Designing an antibody against a duck-family Mth938 domain-containing protein

The target, an Mth938 domain-containing protein from Anatidae: MSSPEIASLSWGQMKVKGCSTTYKDCKVWPGGSRTWDWRETGTNHSPGVQPADLEEVVKKGVQTVVIGRGMSEALQVPSSTVDYLKKNGIEVVVLQTEKAVEEYNALAARGVKVGGVFHSTC

The starting antibody Fv (H: heavy, L: light, each numbered sequentially; unprefixed residues are the target's): VH: QVQLVQSGAEVKKPGSSVKVSCKSSGGTLTDVTISWVRQAPGQGLDWMGGIDPDYDDTAYAQKFQGRVTISADIFSNTAYMELNSLTSEDTAVYFCARAEITESGEFEVVWGQGTTVTVSS VL: QSALTQPPAVSGTPGQRVTISCSGSDSNIELYGVNWYQQFPGTAPKLLIYSNEDRPSVVPDRFSGSKSGTSASLAISGLQSEDEAEYYCAAMDKSSNAWVFGGGTQLTVL

Predicted structure:
Amino acid sequence: MSSPEIASLSWGQMKVKGCSTTYKDCKVWPGGSRTWDWRETGTNHSPGVQPADLEEVVKKGVQTVVIGRGMSEALQVPSSTVDYLKKNGIEVVVLQTEKAVEEYNALAARGVKVGGVFHSTC
Amino acid sequence: QVQLVQSGAEVKKPGSSVKVSCKSSGGTLTDVTISWVRQAPGQGLDWMGGIDPDYDDTAYAQKFQGRVTISADIFSNTAYMELNSLTSEDTAVYFCARAEITESGEFEVVWGQGTTVTVSS
Amino acid sequence: QSALTQPPAVSGTPGQRVTISCSGSDSNIELYGVNWYQQFPGTAPKLLIYSNEDRPSVVPDRFSGSKSGTSASLAISGLQSEDEAEYYCAAMDKSSNAWVFGGGTQLTVL
């Protein structure tokens, strides 16, 4: 299954191609996407993204994970989360969300099994 | 069914501040964003900033940075915009807007009725 | 002066199709989704189109949006007298780190 293109980004709104749902925060993986609900894991901007936020994406068998840390980079990505991904043999890209979407789409277009989590507000 | 009710019109002197409230009914301030947009008489729309109340995340247009403070109180379902150091150029109608991703995944926006702020000496 | 340029006015007759253009740049429309708003005199704006081409279910399907490169367009088919209003495009702008609105287009239905 291929990684879906992220079709649109704005502050507080994202669209994944082929998906009728709009997201504020989203998870994407080869063949799917869904809302990234921070209440499921207890994530906040600090200390930031947790390994638990990425487990679902990792289980889909991705080669690379892209993390969009917000339009103003307010979302922290601690080393423990990066290390979790590396221990699973996964390449990690952490960027401001606009640049993260660009990199994710470039990887997806090249046929990389790329997944990601994206924060579209600050 | 969601409605936003804003505080009433205000007349202010130059150099003072104004704080406009925006109360949500029929829906909460969770899983939404609130934006503040103003419109001077006979002019277009001017985005001032917004807030994601779940995370207390604010964004401000560069034009207003340092003069505007946007906040929200989830418990009272009310968002606020405070604008400082008013001049006559701040005379406008100030709108709040609530954006929600519905259960069906649709993007919905509901607007307040607007609050007229007049700045004159 | 807005970073997004719209014609100040367009007109059409009932039943016709009209388009309203919105010209931006590689710092806004090229990078970000475009929204369109309708505003009647003395009222708040109303969302018509979001994310370039998506339409809220309450908005009639005769309203459609599109985007190509640094430009966006709102099309209104089957024009009705009730469509006479001001129309605004909006997008995030990278340089101002904010939503920016176009200057607005007054649609007159003759």
């Amino acid at each position: 299954m291929s990684s879906p293109e992220i079709a649109s980004l704005s502050w507080g709104q994202m669209k994944v191609k082929g998906c009728s749902t709009t997201y504020k925060d989203c998870k994407v993986w080869p063949g799917g996407s869904r809302t990234w609900d921070w209440r499921e894991t207890g994530t906040n901007h600090s200390p930031g993204v947790q390994p638990a936020d990425l487990e679902e994406v990792v289980k889909k068998g991705v080669q690379t994970v892209v993390i969009g840390r917000g339009m103003s980079e307010a979302l922290q990505v601690p080393s423990s989360t990066v290390d979790y991904l590396k221990k699973n043999g996964i390449e990690v890209v952490v960027l401001q969300t606009e640049k993260a979407v660009e990199e994710y789409n470039a990887l997806a277009a090249r046929g990389v099994k790329v997944g990601g989590v994206f924060h579209s507000t600050c | 069914q969601v409605q936003l009710v804003q505080s009433g019109a205000e007349v202010k002197k130059p150099g003072s501040s104004v704080k406009v409230s925006c109360k949500s009914s029929g829906g909460t301030l969770t899983d939404v964003t609130i934006s503040w947009v103003r419109q001077a008489p006979g002019q277009g729309l001017d985005w001032m900033g917004g807030i994601d109340p779940d995370y207390d995340d604010t964004a401000y247009a560069q034009k207003f940075q340092g003069r505007v403070t946007i906040s929200a109180d989830i418990f009272s379902n009310t968002a606020y915009m405070e604008l400082n150091s008013l001049t006559s150029e701040d005379t406008a109608v100030y709108f709040c807007a609530r954006a929600e991703i519905t259960e069906s995944g649709e993007f919905e926006v509901v607007w307040g009725q607007g609050t007229t702020v007049t700045v004159s000496s | 002066q807005s970073a997004l340029t719209q014609p100040p006015a367009v007109s059409g007759t009932p039943g016709q199709r009209v388009t309203i253009s919105c010209s931006g740049s590689d710092s806004n429309i090229e990078l970000y989704g475009v929204n369109w708003y309708q505003q009647f005199p003395g009222t708040a704006p109303k969302l018509l189109i979001y994310s370039n081409e998506d339409r809220p279910s309450v908005v009639p399907d005769r309203f459609s949006g599109s985007k190509s490169g640094t430009s966006a367009s709102l099309a209104i088919s089957g024009l009705q007298s009730e469509d006479e209003a001001e129309y605004y495009c909006a997008a995030m702008d990278k340089s101002s780190n904010a939503w920016v609105f176009g200057g607005g287009t007054q649609l007159t239905v003759l």

All structures here are predicted, and each change is judged by a computed assessment of the interface, not by measurement.

Problem. In CDR-H2, H:Asp52 forms a salt bridge with Lys24 and a hydrogen bond with Thr121, packing against both. What does H:Asp52Thr do?

Solution. The modelled interface holds level, and the starting design remains the incumbent. Threonine only grazes Trp11, Lys24 and Thr121, so the aspartate's charge pairing appears dispensable.

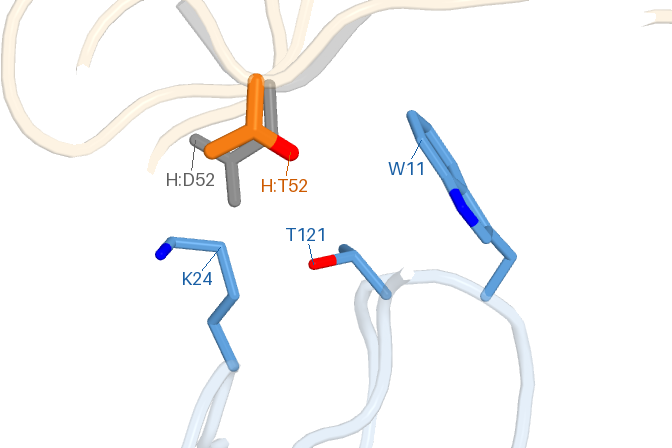
H:Asp52Thr near Trp11, Lys24 and Thr121, with the old side chain gray, the new one orange and target residues blue. Each close-up shows one of several predicted models, with close polar atoms joined by dashes; the discussion ignores those that don't recur across predictions.

Problem. H:Asp52Ser/L:Tyr32Arg replaces that same aspartate and a CDR-L1 tyrosine that packs and hydrogen-bonds with Glu98. How does it fare?

Solution. It comes out far behind in the prediction. Serine hydrogen-bonds to Lys24 and packs on Thr121, while arginine bonds to the Leu9 backbone and pairs with Glu98. Next door, L:Gly33 loses its backbone hydrogen bonds to Leu9 and Ser10. Since H:52 tolerated threonine, disruption of CDR-L1 is the likelier cause, though neither change is isolated.

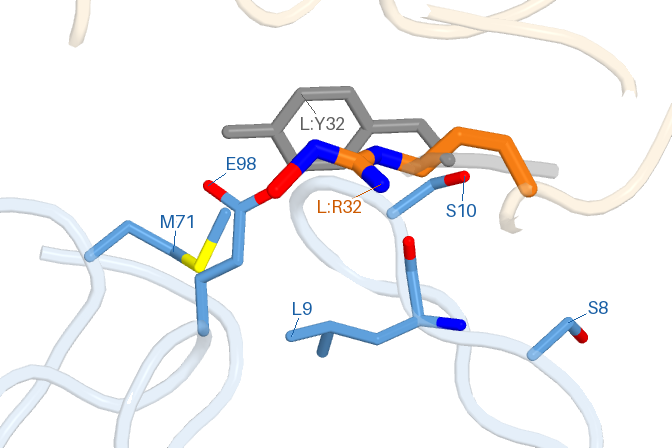
L:Tyr32Arg with Leu9, Ser10, Met71 and Glu98.

Problem. The backbone of L:Gly33 hydrogen-bonds to Ser10 and to the backbone of Leu9, in a target strand. What follows from L:Gly33Ala?

Solution. The modelled interface deteriorates. Alanine keeps the Ser10 bond but loses the pairing with Leu9. Even a methyl group may hinder the close approach or backbone shape that glycine allows.

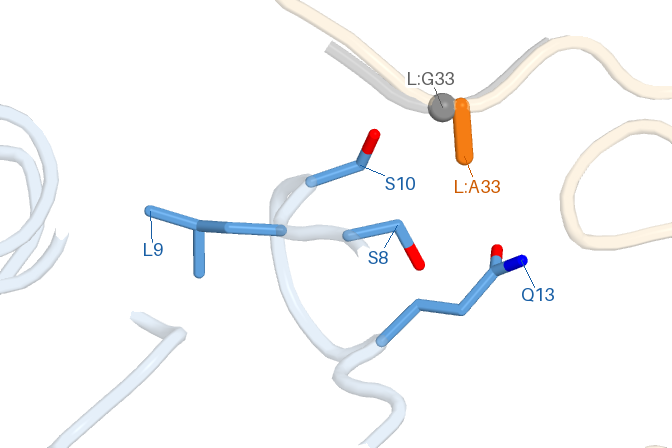
L:Gly33Ala with Ser8, Leu9, Ser10 and Gln13.

Problem. L:Asn35, also in CDR-L1, hydrogen-bonds to Gln13. What is the effect of L:Asn35Tyr?

Solution. The calculation disfavors it. Tyrosine still bonds to Gln13 and adds packing and hydrogen bonding with Ser10, so its own contacts do not explain the result. The ring may be too bulky, and H:Asp57 does lose its packing on His45.

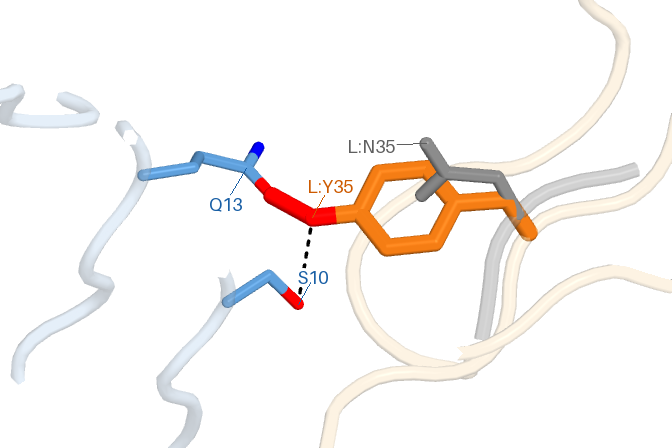
L:Asn35Tyr with Ser10 and Gln13.

Problem. H:Asp31 in CDR-H1 forms a salt bridge with Arg39, and L:Lys94 in CDR-L3 lies near the like-charged Lys99. How does H:Asp31Asn/L:Lys94Arg compare?

Solution. The modelled interface improves, making this the incumbent. Asparagine gives up Arg39 and merely brushes Lys24, while arginine bridges to the helical Glu98 and Glu102. L:Tyr32 gains packing on Leu9, although its hydrogen bond to Glu98 disappears, as does that of L:Asn35 to Gln13. Relief of the repulsion from Lys99 may help, but the credit cannot be divided between the changes.

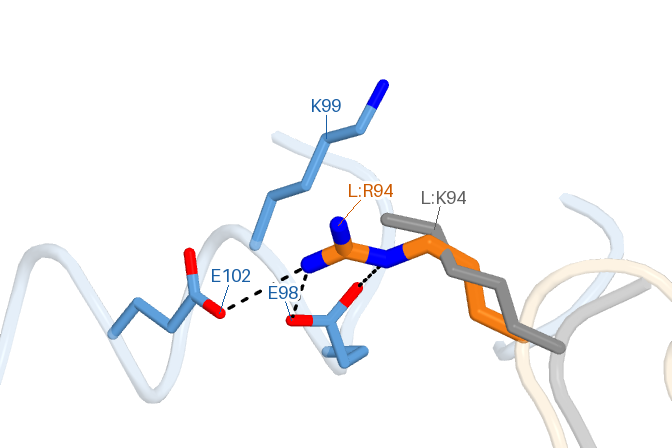
L:Lys94Arg with Glu98, Lys99 and Glu102.

Problem. H:Tyr55 in CDR-H2 packs against Trp38, His45 and His119, and L:Arg94 pairs with Glu98 and Glu102. What happens with H:Tyr55Phe/L:Arg94Lys?

Solution. This design falls behind the incumbent in the prediction. Phenylalanine retains Trp38 and His45 but not His119. Lysine reaches Glu98, misses Glu102 and again sits near Lys99. The returning repulsion is a plausible cause, though the missing hydroxyl could contribute.

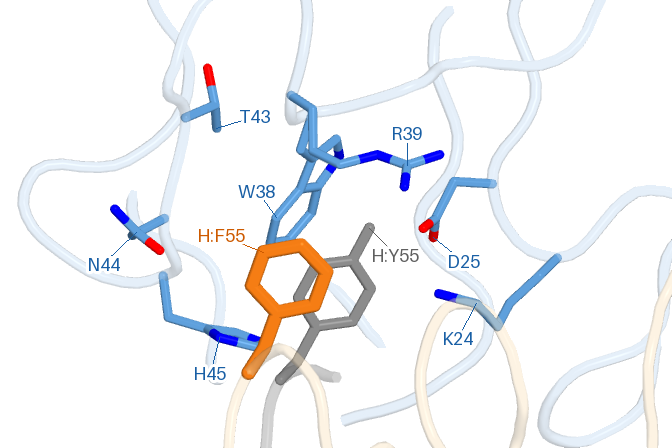
H:Tyr55Phe amid Trp38, His45 and neighboring target residues.

Problem. In CDR-H3, H:Ile101 rests on Thr22, Tyr23 and Lys24, and H:Phe107 on Gln13 and Thr22. What does H:Ile101Val/H:Phe107Ala do?

Solution. It is expected to reduce affinity. Valine packs only on Thr22, and alanine scarcely reaches its old partners. Shrinking both side chains probably leaves this surface poorly covered, despite new hydrogen bonds elsewhere to Lys24, Trp38 and Arg39.

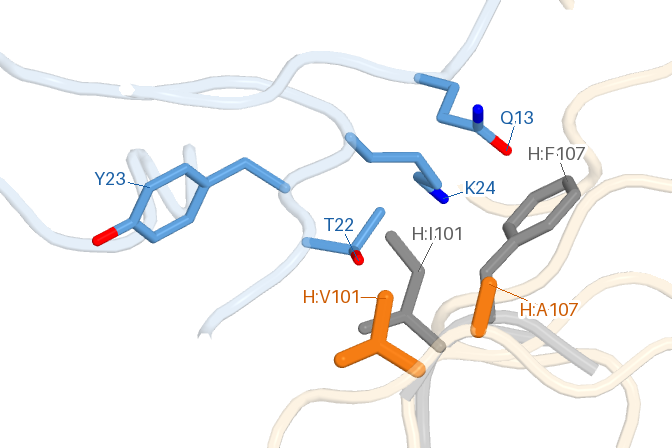
H:Ile101Val/H:Phe107Ala with Gln13, Thr22, Tyr23 and Lys24.

Problem. L:Trp99 in CDR-L3 packs against Ser10. How does L:Trp99Met fare?

Solution. The calculation favors it, and it becomes the incumbent. Methionine hardly touches Ser10, but L:Asn35 regains its bond to Gln13, L:Met92 packs on Met71, and L:Asn97 bonds to Ser72. A slimmer, flexible side chain may let its neighbors settle against the target.

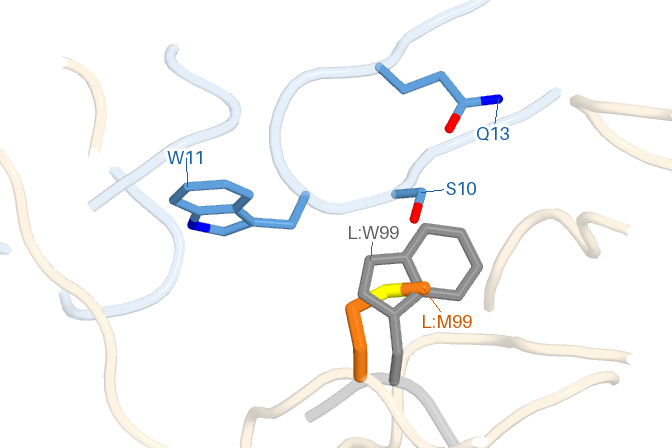
L:Trp99Met with Ser10, Trp11 and Gln13.

Problem. H:Thr58 in CDR-H2 makes only glancing contact with the terminal Cys122. What comes of H:Thr58Ile?

Solution. The design comes out ahead in the prediction and takes over as incumbent. Isoleucine is just as marginal to Cys122, so the contacts offer no explanation.

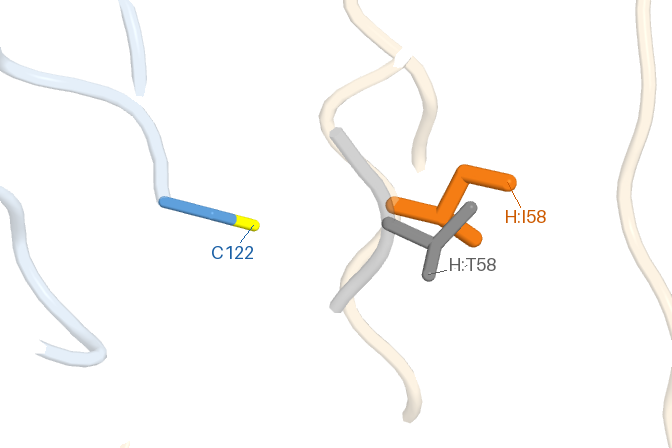
H:Thr58Ile beside Cys122.

Problem. L:Arg94 forms salt bridges with Glu98 and Glu102. What does L:Arg94His do?

Solution. The prediction is essentially unchanged, and arginine stays. Histidine only skims Gln96 and Glu98, so the salt bridges seem optional. Both residues avoid lysine's close approach to Lys99, which may matter more.

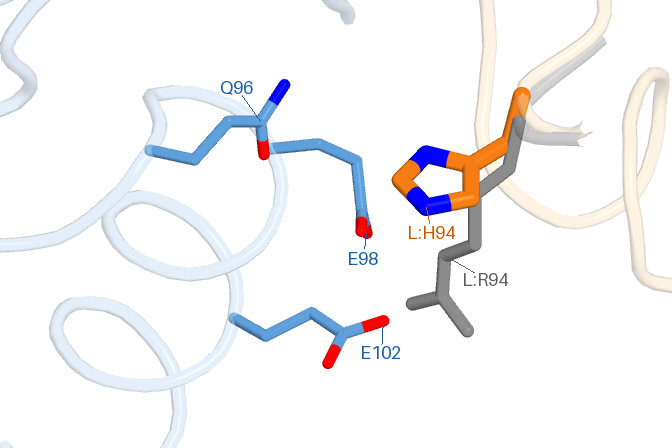
L:Arg94His with Gln96, Glu98 and Glu102.

Problem. H:Asp57 in CDR-H2 hydrogen-bonds to His45, His119, Thr121 and the Cys122 backbone, and packs on Thr121 and Cys122. How does H:Asp57Glu compare?

Solution. The modelled interface deteriorates. Glutamate keeps all these contacts and adds packing on His45, leaving no lost interaction to blame. Its longer, more flexible side chain may fit the site with some strain.

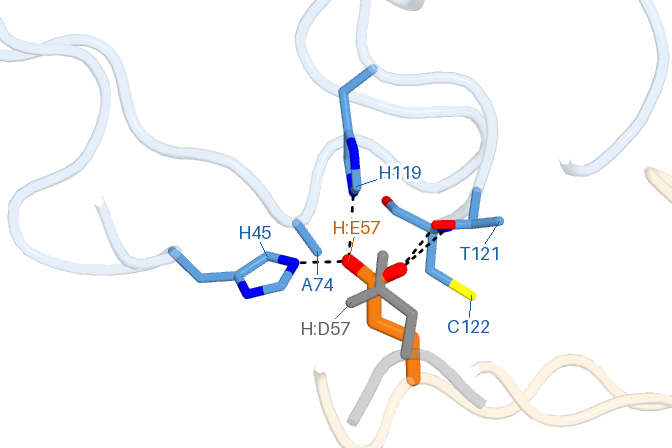
H:Asp57Glu with His45, His119, Thr121 and Cys122.

Problem. H:Tyr55 now hydrogen-bonds to the Trp38 backbone and packs on Trp38 and His119. What is the effect of H:Tyr55Ile?

Solution. The calculation has no clear preference, so tyrosine remains. Isoleucine packs on Trp38 and His45, while H:Asp52 loses its hold on Thr121 and H:Asp54 its salt bridge to Lys24. Hydrophobic contact with Trp38 apparently suffices without a ring or hydroxyl, which points toward lysine as the liability in H:Tyr55Phe/L:Arg94Lys.

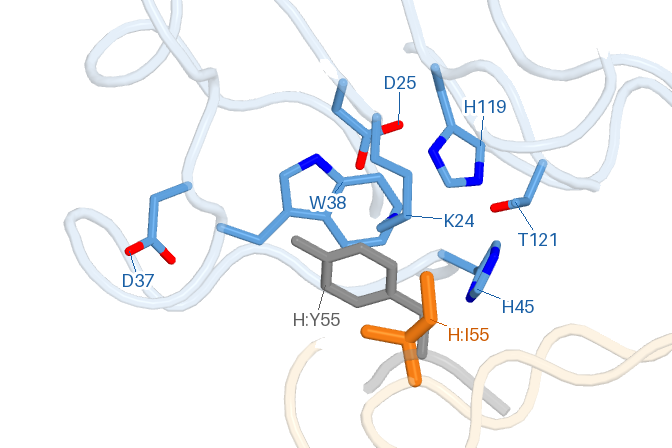
H:Tyr55Ile with Lys24, Trp38, His45 and His119.

Problem. H:Phe107 lies against Gln13 and Thr22. What follows from H:Phe107Leu?

Solution. Predicted affinity stays about the same, and the incumbent stands. Leucine makes only faint contact with Gln13, so the ring's packing seems inessential. The earlier setback with alanine could reflect its much smaller size or the accompanying H:Ile101Val.

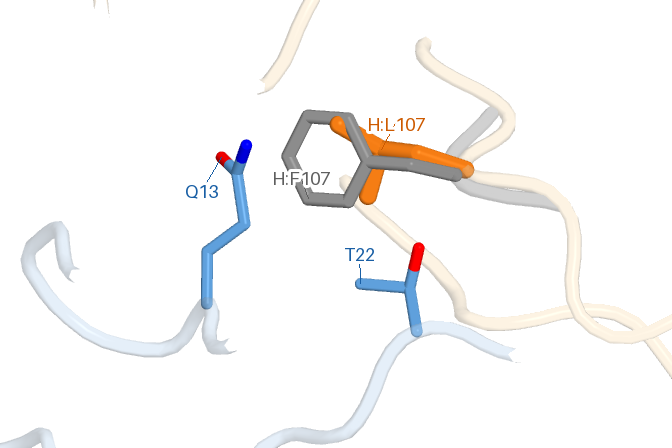
H:Phe107Leu with Gln13 and Thr22.

Problem. H:Asn31 barely reaches Lys24. What does H:Asn31Gln do?

Solution. The designs are about even in the prediction, and asparagine is retained. The longer glutamine packs on Arg39 without evident benefit, suggesting that this contact carries little weight.

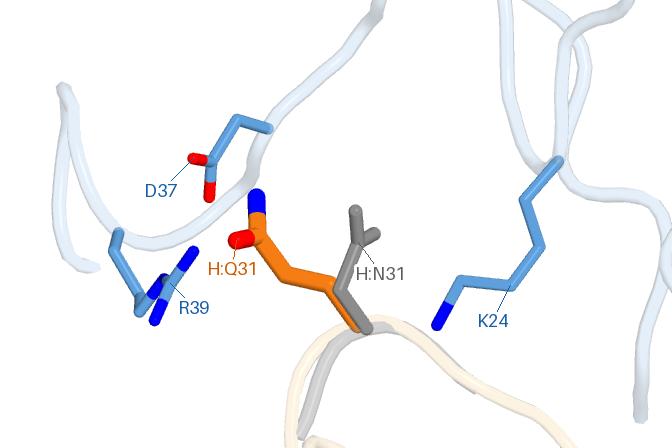
H:Asn31Gln with Lys24, Asp37 and Arg39.

Problem. H:Thr33 in CDR-H1 packs on Trp11, while H:Tyr55 engages Trp38 and His119. How does H:Thr33Ser/H:Tyr55Asn fare?

Solution. It is disfavored by the calculation. Serine nearly loses touch with Trp11, asparagine packs only on His45, and H:Asp52 loosens from Lys24 and Thr121. Reduced nonpolar contact with the tryptophans is a likely reason, though either change could be responsible.

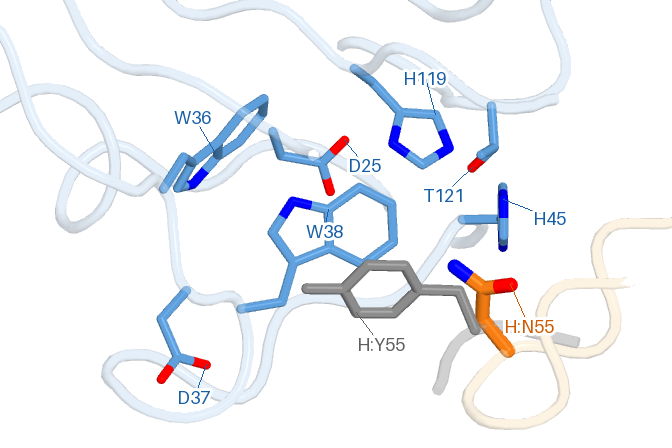
H:Tyr55Asn with Trp38, His45, His119 and Thr121.

The best design overall carries H:Asp31Asn/H:Thr58Ile/L:Lys94Arg/L:Trp99Met. It comes out far ahead of the start in the prediction, with a confidently modelled interface.

Its sequence: VH: QVQLVQSGAEVKKPGSSVKVSCKSSGGTLTNVTISWVRQAPGQGLDWMGGIDPDYDDIAYAQKFQGRVTISADIFSNTAYMELNSLTSEDTAVYFCARAEITESGEFEVVWGQGTTVTVSS VL: QSALTQPPAVSGTPGQRVTISCSGSDSNIELYGVNWYQQFPGTAPKLLIYSNEDRPSVVPDRFSGSKSGTSASLAISGLQSEDEAEYYCAAMDRSSNAMVFGGGTQLTVL

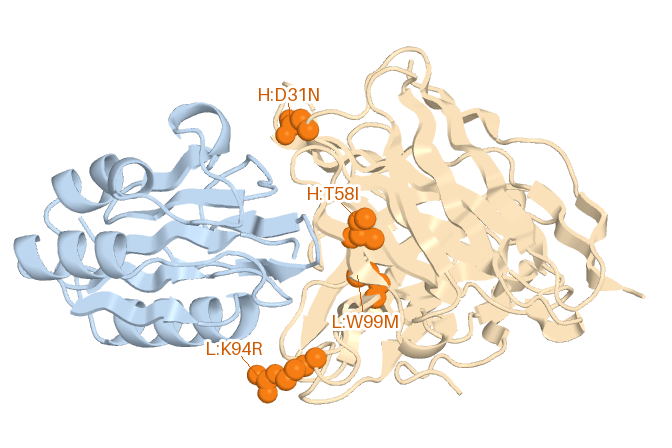
The final complex, with the target pale blue, the binder pale orange and side chains that differ from the start as orange spheres.

Against this target, the predictions favor a close fit along the strand containing Leu9, Ser10 and Gln13. That means glycine at L:33 for backbone pairing, a small polar residue such as asparagine at L:35, and methionine over tryptophan at L:99. Tyrosine at L:32, covering Leu9, Met71 and Glu98, is best kept. Near Glu98 and Lys99, arginine or histidine serves at L:94, while lysine looks less suitable.

On the heavy chain, the predictions favor short, acidic H:Asp57 among His45, His119, Thr121 and Cys122, with isoleucine beside it at H:58. Nonpolar contact also seems useful: tyrosine or isoleucine at H:55 against Trp38, threonine at H:33 against Trp11, and H:Ile101 along Thr22 and Tyr23, accompanied by phenylalanine or leucine at H:107. H:31 and H:52 allow some variation.

The changes to avoid are added bulk at L:33, L:35 or H:57, and paired trimming of the side chains that cover the target's tryptophans or its Thr22 loop. Extra hydrogen bonds and salt bridges alone do not reliably improve the modelled interface.